# Designing a nanobody against a DUF6894 protein

The target is a DUF6894 domain-containing protein from Methylobacterium.

Target sequence: MPCFFFDIRDGHLIVDDVGSEFPNVHAARNAAIKVLPDVAREQIGAGESREVSVLMRDEAGRNLFTATLNLTCRWLVDTA

Starting nanobody, numbered sequentially rather than by an antibody scheme: QLQLVETGGGLVKPGGSLRLSCVVSGFYFRISNLAWVRQAPGKELEWVSSIIVYDGTTYYEDSVKGRFTISTDNAKNTLYLQMSSLKPEDTAVYYCARWSKRDDDFELFHWGQGTQVTVSS

Backbone model:
């Protein structure tokens, strides 16, 4: 089974130097997409806009796939 | 920072049961391959059970098949080892670990501090 590497950015970079085996690139891509809600859930912040991304690489270090999840927050009333 | 924290160990009589837990943080659980390994006093590290978290595929060392069950709770980033019919030879420090395949071999990359399981009368 091919091996893929997943770097995650959520304000800081987490580099994957271990990797994980998947049956094919499509299974790995689907797993990468599913990671983003998990990262967002763990990074519950106080009302600020957030961006979380994943970069999927192959064993040769080639960048294959990226996905980004954005949260945009805005007060519609004056809170000052 | 990847952290794996094992809990649930203790003293149990032969034939008893325990459930070990491993909470994984600092790396995302869903894209991981995880394992339980153990080390008895004065012995080498021994592989016990493995799971591919993505699809739930499990593997067991022959001496624990039918007695131990590996599982996950993806919502809690937690790996479990349900142990039953425990024997004195199961006495060891148990570690959870991340694994990956290298050149047709399985390699372990990270593990926690471990949790002691003692099976004795």
């Amino acid at each position: 089974m091919p091996c893929f590497f997943f770097d995650i950015r959520d304000g800081h970079l987490i580099v994957d130097d271990v990797g994980s085996e998947f049956p094919n690139v499509h299974a790995a891509r689907n797993a990468a997409i599913k990671v983003l809600p998990d990262v967002a859930r763990e990074q519950i912040g106080a009302g600020e806009s957030r961006e979380v991304s994943v970069l999927m690489r192959d064993e040769a270090g080639r960048n294959l796939f990226t996905a980004t999840l954005n949260l945009t927050c805005r007060w519609l009333v004056d809170t000052a | 920072q990847l952290q794996l924290v094992e809990t649930g160990g203790g003293l149990v009589k032969p034939g008893g049961s325990l459930r070990l837990s491993c909470v994984v943080s600092g790396f995302y659980f869903r894209i991981s391959n995880l394992a339980w390994v153990r080390q008895a006093p004065g012995k080498e590290l021994e592989w016990v059970s493995s799971i591919i978290v993505y699809d739930g595929t499990t593997y067991y060392e022959d001496s624990v098949k039918g007695r131990f069950t590996i599982s996950t709770d993806n919502a809690k980033n937690t790996l479990y080892l349900q142990m039953s019919s425990l024997k004195p030879e199961d006495t060891a420090v148990y570690y959870c670990a991340r694994w990956s395949k290298r050149d047709d071999d399985f390699e372990l990359f990270h593990w926690g501090q471990g949790t002691q399981v003692t099976v004795s009368s």

Every structure and outcome here is a model's prediction, and none has been checked by experiment.

## CDR1 and its partners in CDR3

Q: The binder's Tyr28 rests on target Ile8, Val35 and Val39, its Asn33 hydrogen-bonds to target Glu21, and its Trp99 grazes target Gly19 and Glu21. What does Y28M/N33L/W99H do?

A: The design ranks lower, so the starting nanobody remains the incumbent. Met28 lies against target Asp16 instead, Leu33 cannot make the side-chain hydrogen bond, and His99 stays peripheral. The lost contacts may outweigh those that binder Phe27 gains with target Ile14 and Val39.

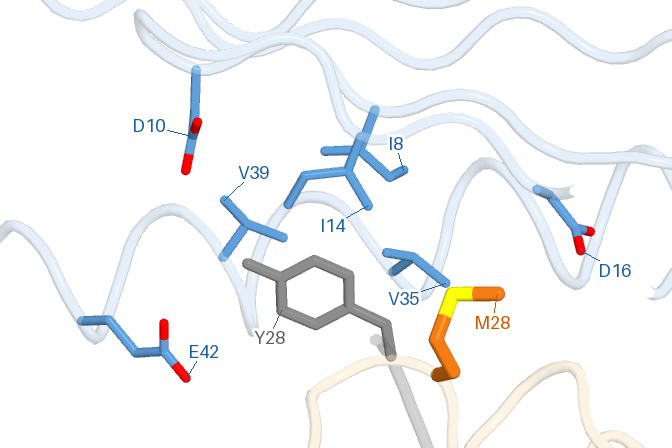
Y28M near target Ile8, Asp16, Val35 and Val39, with the old side chain gray, the new one orange and target residues blue. The close-ups each come from a single predicted structure, whose polar contacts are dashed; the description keeps to bonds found in a majority of the models.

Q: Near Tyr28, the binder's Ile31 sits against target Phe6, Ala31 and Val35, with a backbone hydrogen bond to Ser20. Binder Lys101 touches target Glu21 and bonds to it through its own backbone. How does Y28P/I31L/K101R fare?

A: Predicted affinity rises, and this becomes the incumbent. Pro28 still covers target Ile8 and Val35, and Leu31 keeps isoleucine's contacts. Arg101 trades the backbone bond for a salt bridge with target Glu21, a plausible source of the gain, though no substitution is tested alone.

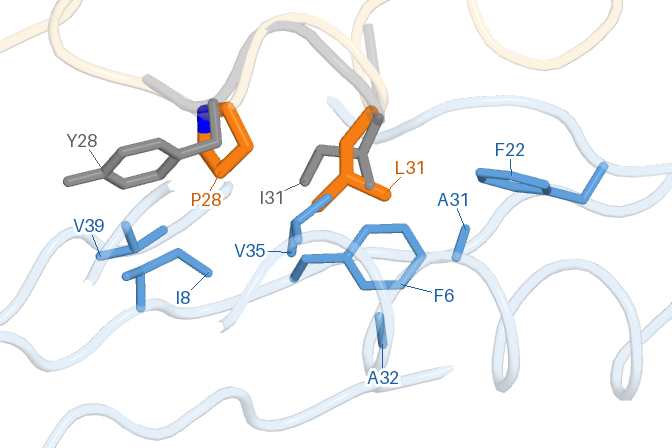
I31L and Y28P among target Phe6, Ile8, Ala31 and Val35.

Q: Binder Phe27 leans on target Asp16, while His110 brushes target Val18. What follows from F27N/H110M?

A: The modelled interface deteriorates sharply. Neither new side chain holds a lasting contact with the target. Losing the aromatic ring is the likelier cause, since His110 touches so little.

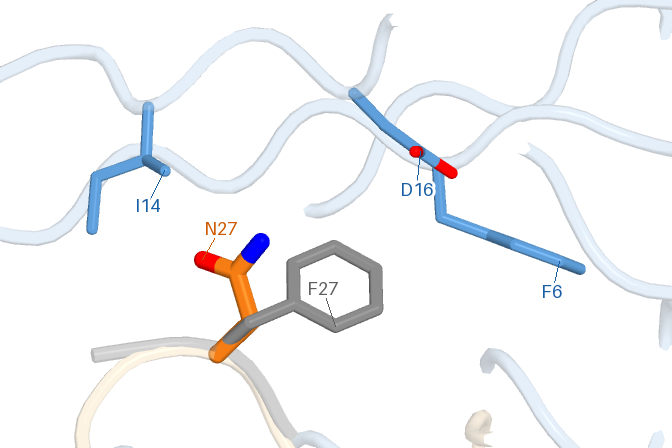
F27N beside target Phe6, Ile14 and Asp16.

Q: The binder's Leu31 nestles among target Phe6, Ala31 and Val35. What about L31D alone?

A: Predicted affinity falls steeply, and no reliable bound arrangement emerges. Aspartate is close to leucine in size, but burying it here would probably strip water from its charge without supplying a partner.

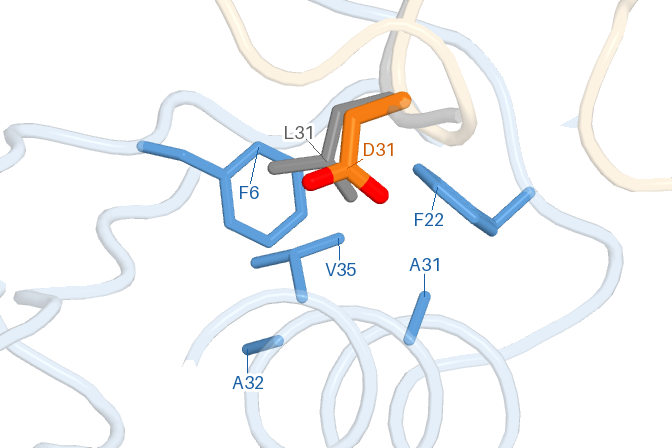
L31D laid onto the incumbent's pose, near target Phe6, Ala31 and Val35.

Q: G26F/L31M changes that same leucine along with binder Gly26, which skims target Ile14. Where does it rank?

A: Lower than the incumbent. Phe26 makes little more contact than glycine, while Met31 keeps leucine's partners and adds target Ala32. The contacts do not explain the drop, though ordering a flexible methionine may carry a cost.

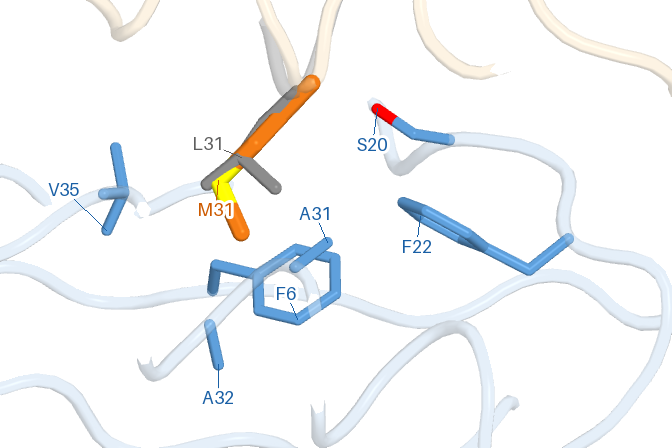
L31M among target Phe6, Ala31, Ala32 and Val35.

Q: In the incumbent, Asn33 lies against target Ser20. Does N33S matter?

A: The ranking is essentially unchanged, and Asn33 stays. Ser33 only grazes target Ser20 and Glu21, which suggests that asparagine's packing contributes little.

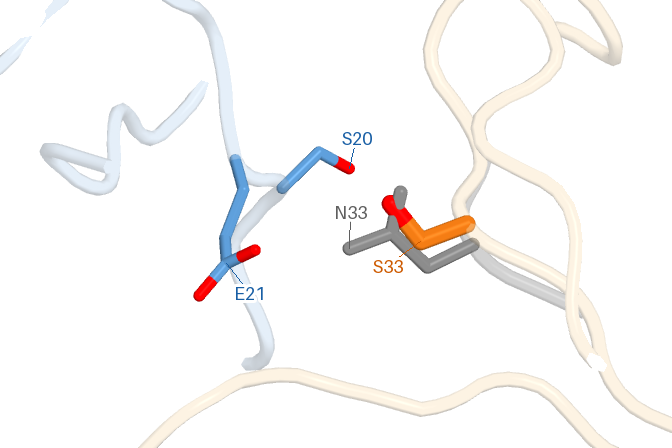
N33S beside target Ser20 and Glu21.

Q: The binder's Phe27 and Phe109 rest on target Asp16 and Val18, respectively. What is the effect of F27M/F109D?

A: It is expected to hurt badly. The nanobody finds no convincing placement, so new contacts cannot be read. Removing both rings while putting a charge near a nonpolar valine may be responsible.

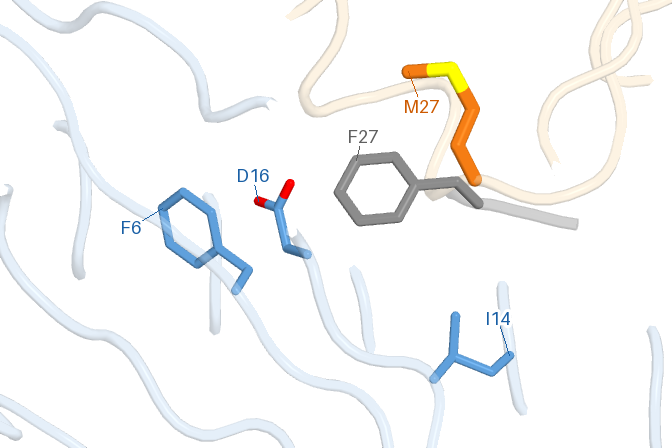
F27M near target Phe6, Ile14 and Asp16.

Q: Binder Leu31 occupies the patch around target Phe6, Ser32 brushes target Ser20, and Phe109 covers target Val18. How does L31I/S32A/F109Y compare?

A: This design is predicted to bind more weakly. All three positions keep their partners, and Ile31 also reaches target Phe22, so the contacts offer no clear explanation.

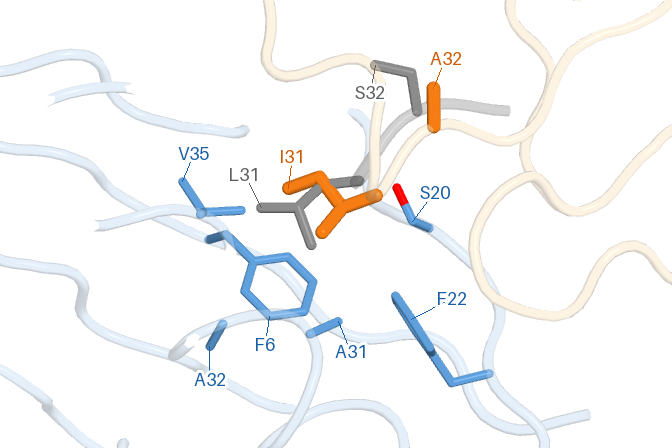
L31I and S32A with target Phe6, Ser20, Phe22 and Val35.

## Around the target loop from Asp16 to Glu21

Q: The binder's Arg98 forms a salt bridge with target Asp16, lies on Val18 and hydrogen-bonds to Ser20 and the Gly19 backbone. Binder Ser100 bonds to the target backbone at Val18 and Gly19, and Arg101 pairs with target Glu21. What happens with R98L/S100T/R101Y?

A: It ranks far lower, with no trustworthy model of the complex. Neither leucine nor tyrosine supplies a positive charge for this acidic loop, which probably matters, although the substitutions cannot be separated here.

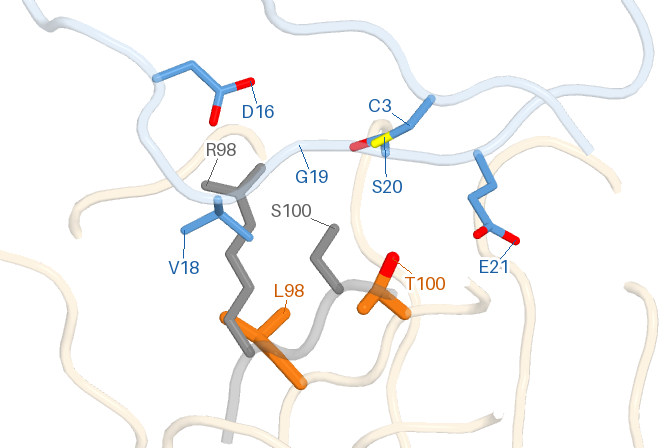
R98L and S100T along target Asp16, Val18, Gly19 and Ser20.

Q: With binder Phe27 on target Asp16 and Phe109 on target Val18, what does F27Y/F109M bring?

A: Predicted affinity falls. Tyr27 touches target Ile14 and hydrogen-bonds to Asp16 and the Phe6 backbone. Met109 still meets target Val18, but binder Ser100 loses its bond to target Gly19. New hydrogen bonds may fail to repay the cost of taking polar groups out of water.

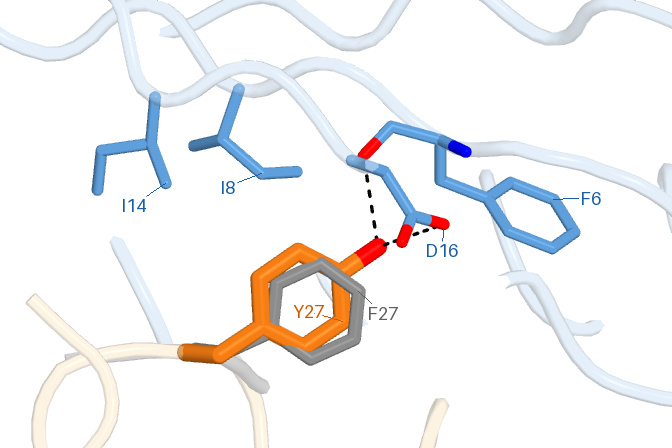
F27Y beside target Phe6, Ile14 and Asp16.

Q: F27Y/R98Y/H110L replaces the binder's ring on target Asp16, the arginine paired with that aspartate, and the histidine skimming target Val18. How does it do?

A: The modelled interface deteriorates greatly. Tyr27 hydrogen-bonds to target Asp16 and Ser20, and Leu110 has no stable partner. Tyr98 preserves the contacts with target Val18, Gly19 and Ser20 but lacks the salt bridge, making the missing charge a suspect.

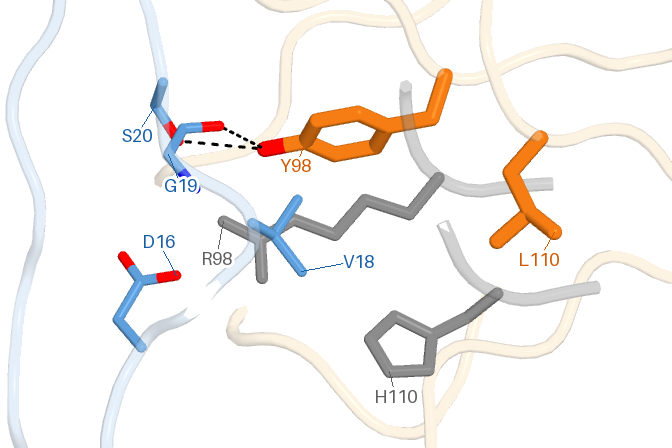
R98Y and H110L near target Asp16, Val18, Gly19 and Ser20.

Q: R98G alone removes the binder side chain that spans target Asp16, Val18, Gly19 and Ser20. What results?

A: The design is predicted to bind far more weakly, and its placement is uncertain. This isolates Arg98 as important, probably for its charge and hydrogen bonds, though glycine may also loosen CDR3.

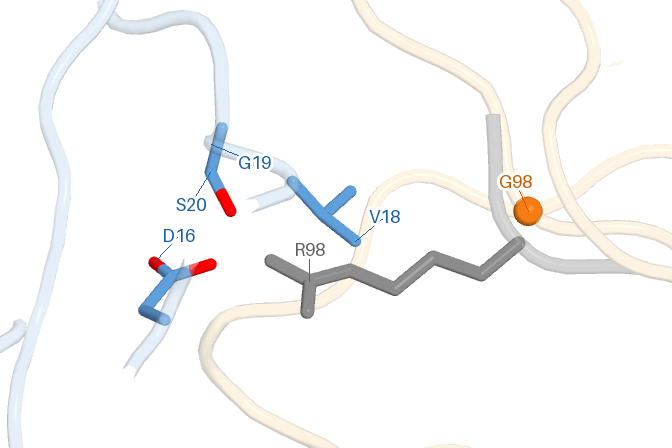
R98G opposite target Asp16, Val18, Gly19 and Ser20.

Q: Binder Ser32 grazes target Ser20, Asn33 presses against that same serine, and Phe109 meets target Val18. What of S32Y/N33T/F109L?

A: It ranks much lower and yields no dependable pose. A bulky tyrosine could crowd the loop, or the ring at 109 could be missed, but the cause is unresolved.

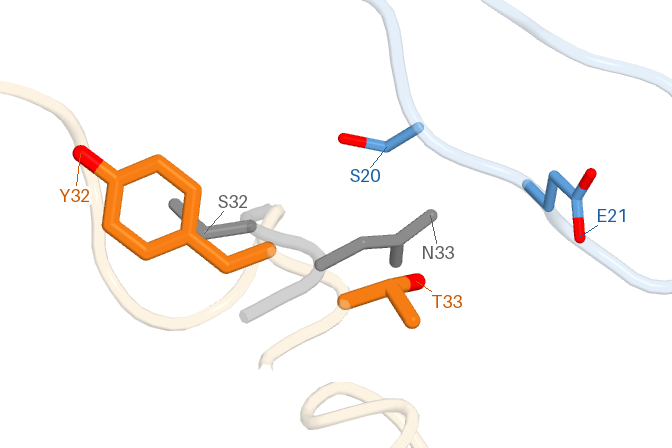
N33T and S32Y beside target Ser20 and Glu21.

## CDR2 and the rim of the site

Q: The binder's Ile52 touches target Met1, and its Tyr54 lies on target Phe22, Ala27 and Ala31. What does I52L/Y54F change?

A: The modelled interface improves, giving a new incumbent. Leu52 stays on target Met1, while Phe54 leaves the helix residues to rest on target Phe22 and Pro23. Without its hydroxyl the ring may settle better on this nonpolar surface, though Leu52 could share the credit.

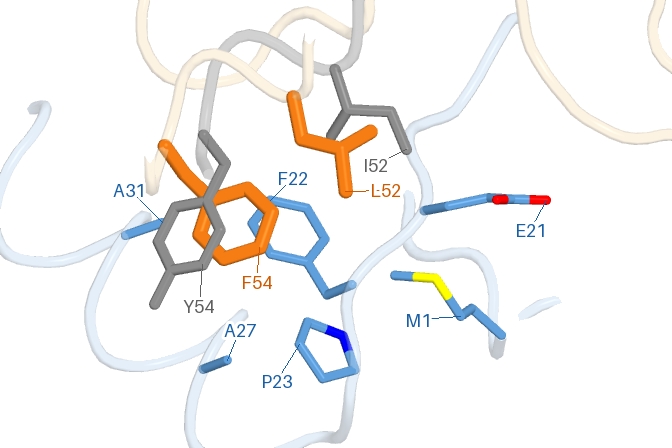
Y54F and I52L with target Met1, Phe22, Pro23, Ala27 and Ala31.

Q: Binder Ser32 makes only glancing contact with target Ser20. How does S32L fare?

A: It is predicted to bind more tightly and is carried forward. Leu32 itself still hardly meets the target, while binder Phe27 gains contact with target Ile14. The benefit may be indirect, perhaps through the shape of CDR1.

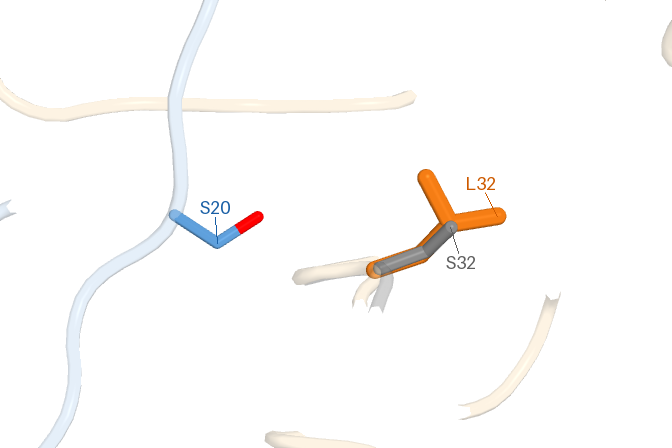
S32L next to target Ser20.

Q: Binder Leu32 now skims target Ser20, Phe54 sits on target Phe22 and Pro23, and Phe109 covers target Val18. What comes of L32S/F54Y/F109G?

A: The combination is expected to hurt. Ser32 and Tyr54 keep those partners, but Gly109 loses target Val18, and binder Phe27 slips off target Ile14. Undoing S32L and removing the ring at 109 may both contribute.

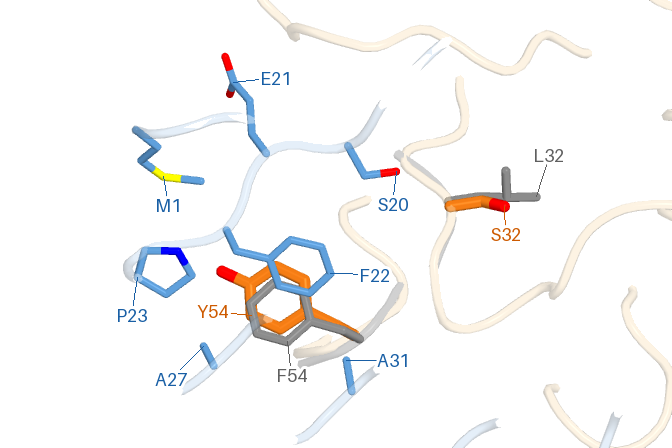
F54Y and L32S near target Ser20, Phe22 and Pro23.

## CDR1 beside target Ile14 and Asp16

Q: The binder's Phe27 spans target Ile14 and Asp16, while its Asn33 touches target Ser20 and bonds to the Glu21 backbone. Where does F27V/N33D land?

A: It ranks far lower than the incumbent. Val27 has no steady hold on the target, and although Asp33 keeps asparagine's contacts, binder Arg98 loses its bond to target Ser20. Valine is probably too short, and an added negative charge may suit the acidic loop poorly.

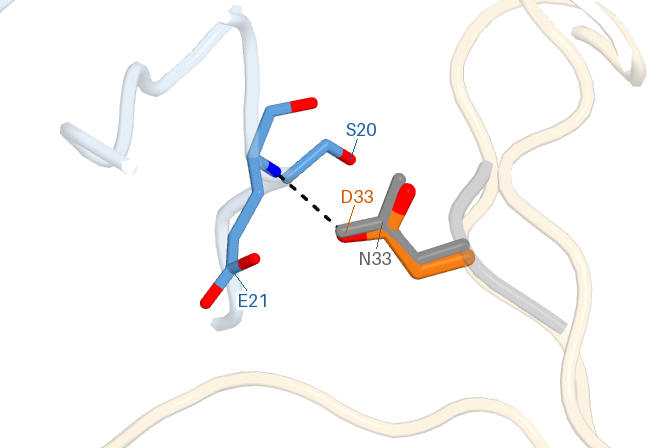
N33D beside target Ser20 and Glu21.

Q: Binder Gly26 and Leu52 lightly touch target Ile14 and Met1, respectively, and Phe27 lies across target Ile14 and Asp16. What does G26I/F27D/L52V do?

A: Predicted affinity falls a long way. Ile26 makes no lasting contact, Val52 remains marginal, and Asp27 comes close to target Glu42. Repulsion between these like charges probably compounds the loss of the ring.

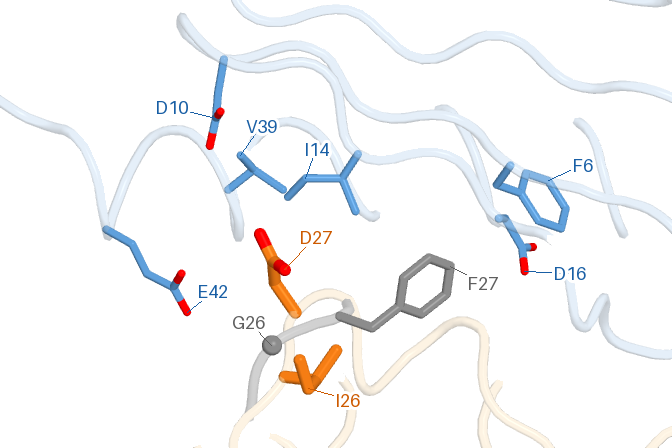
F27D and G26I near target Ile14, Asp16 and Glu42.

## What this target wants from a binder

The best design carries Y28P/I31L/S32L/I52L/Y54F/K101R. It ranks far higher than the starting nanobody, and its interface is predicted with confidence.

Final sequence: QLQLVETGGGLVKPGGSLRLSCVVSGFPFRLLNLAWVRQAPGKELEWVSSILVFDGTTYYEDSVKGRFTISTDNAKNTLYLQMSSLKPEDTAVYYCARWSRRDDDFELFHWGQGTQVTVSS

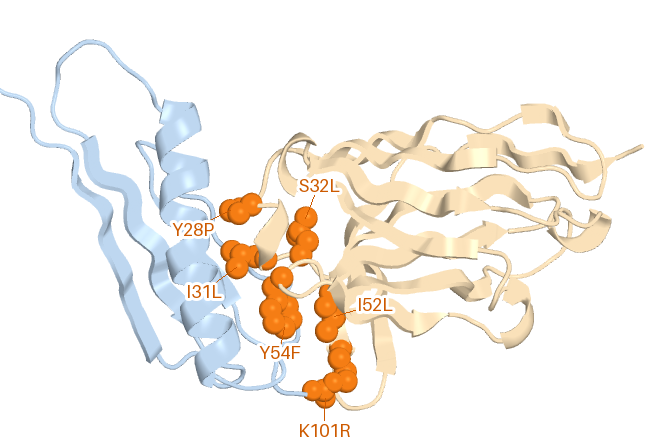
The final complex, with the target pale blue, the binder pale orange and side chains that differ from the start as orange spheres.

The predictions favor positive charge and hydrogen bonds along the target's acidic loop. Binder Arg98, paired with target Asp16, has the clearest support. Arg101 pairs with target Glu21, while the binder's Ser100 and Arg102 bond to the loop's backbone.

Around that polar center they favor nonpolar side chains: Leu31 against target Phe6, Ala31 and Val35, Pro28 on target Ile8 and Val35, and Phe54 on target Phe22 and Pro23. Phenylalanine also appears preferred at binder positions 27 and 109, where every replacement ranks lower, although always alongside other substitutions. Binder Leu32 is expected to help despite little direct contact, and position 33 tolerates serine.

The predictions argue against removing the binder's Arg98, giving up its rings at 27 and 109, or introducing aspartate at this interface, most clearly at position 31, where the target presents a hydrophobic patch.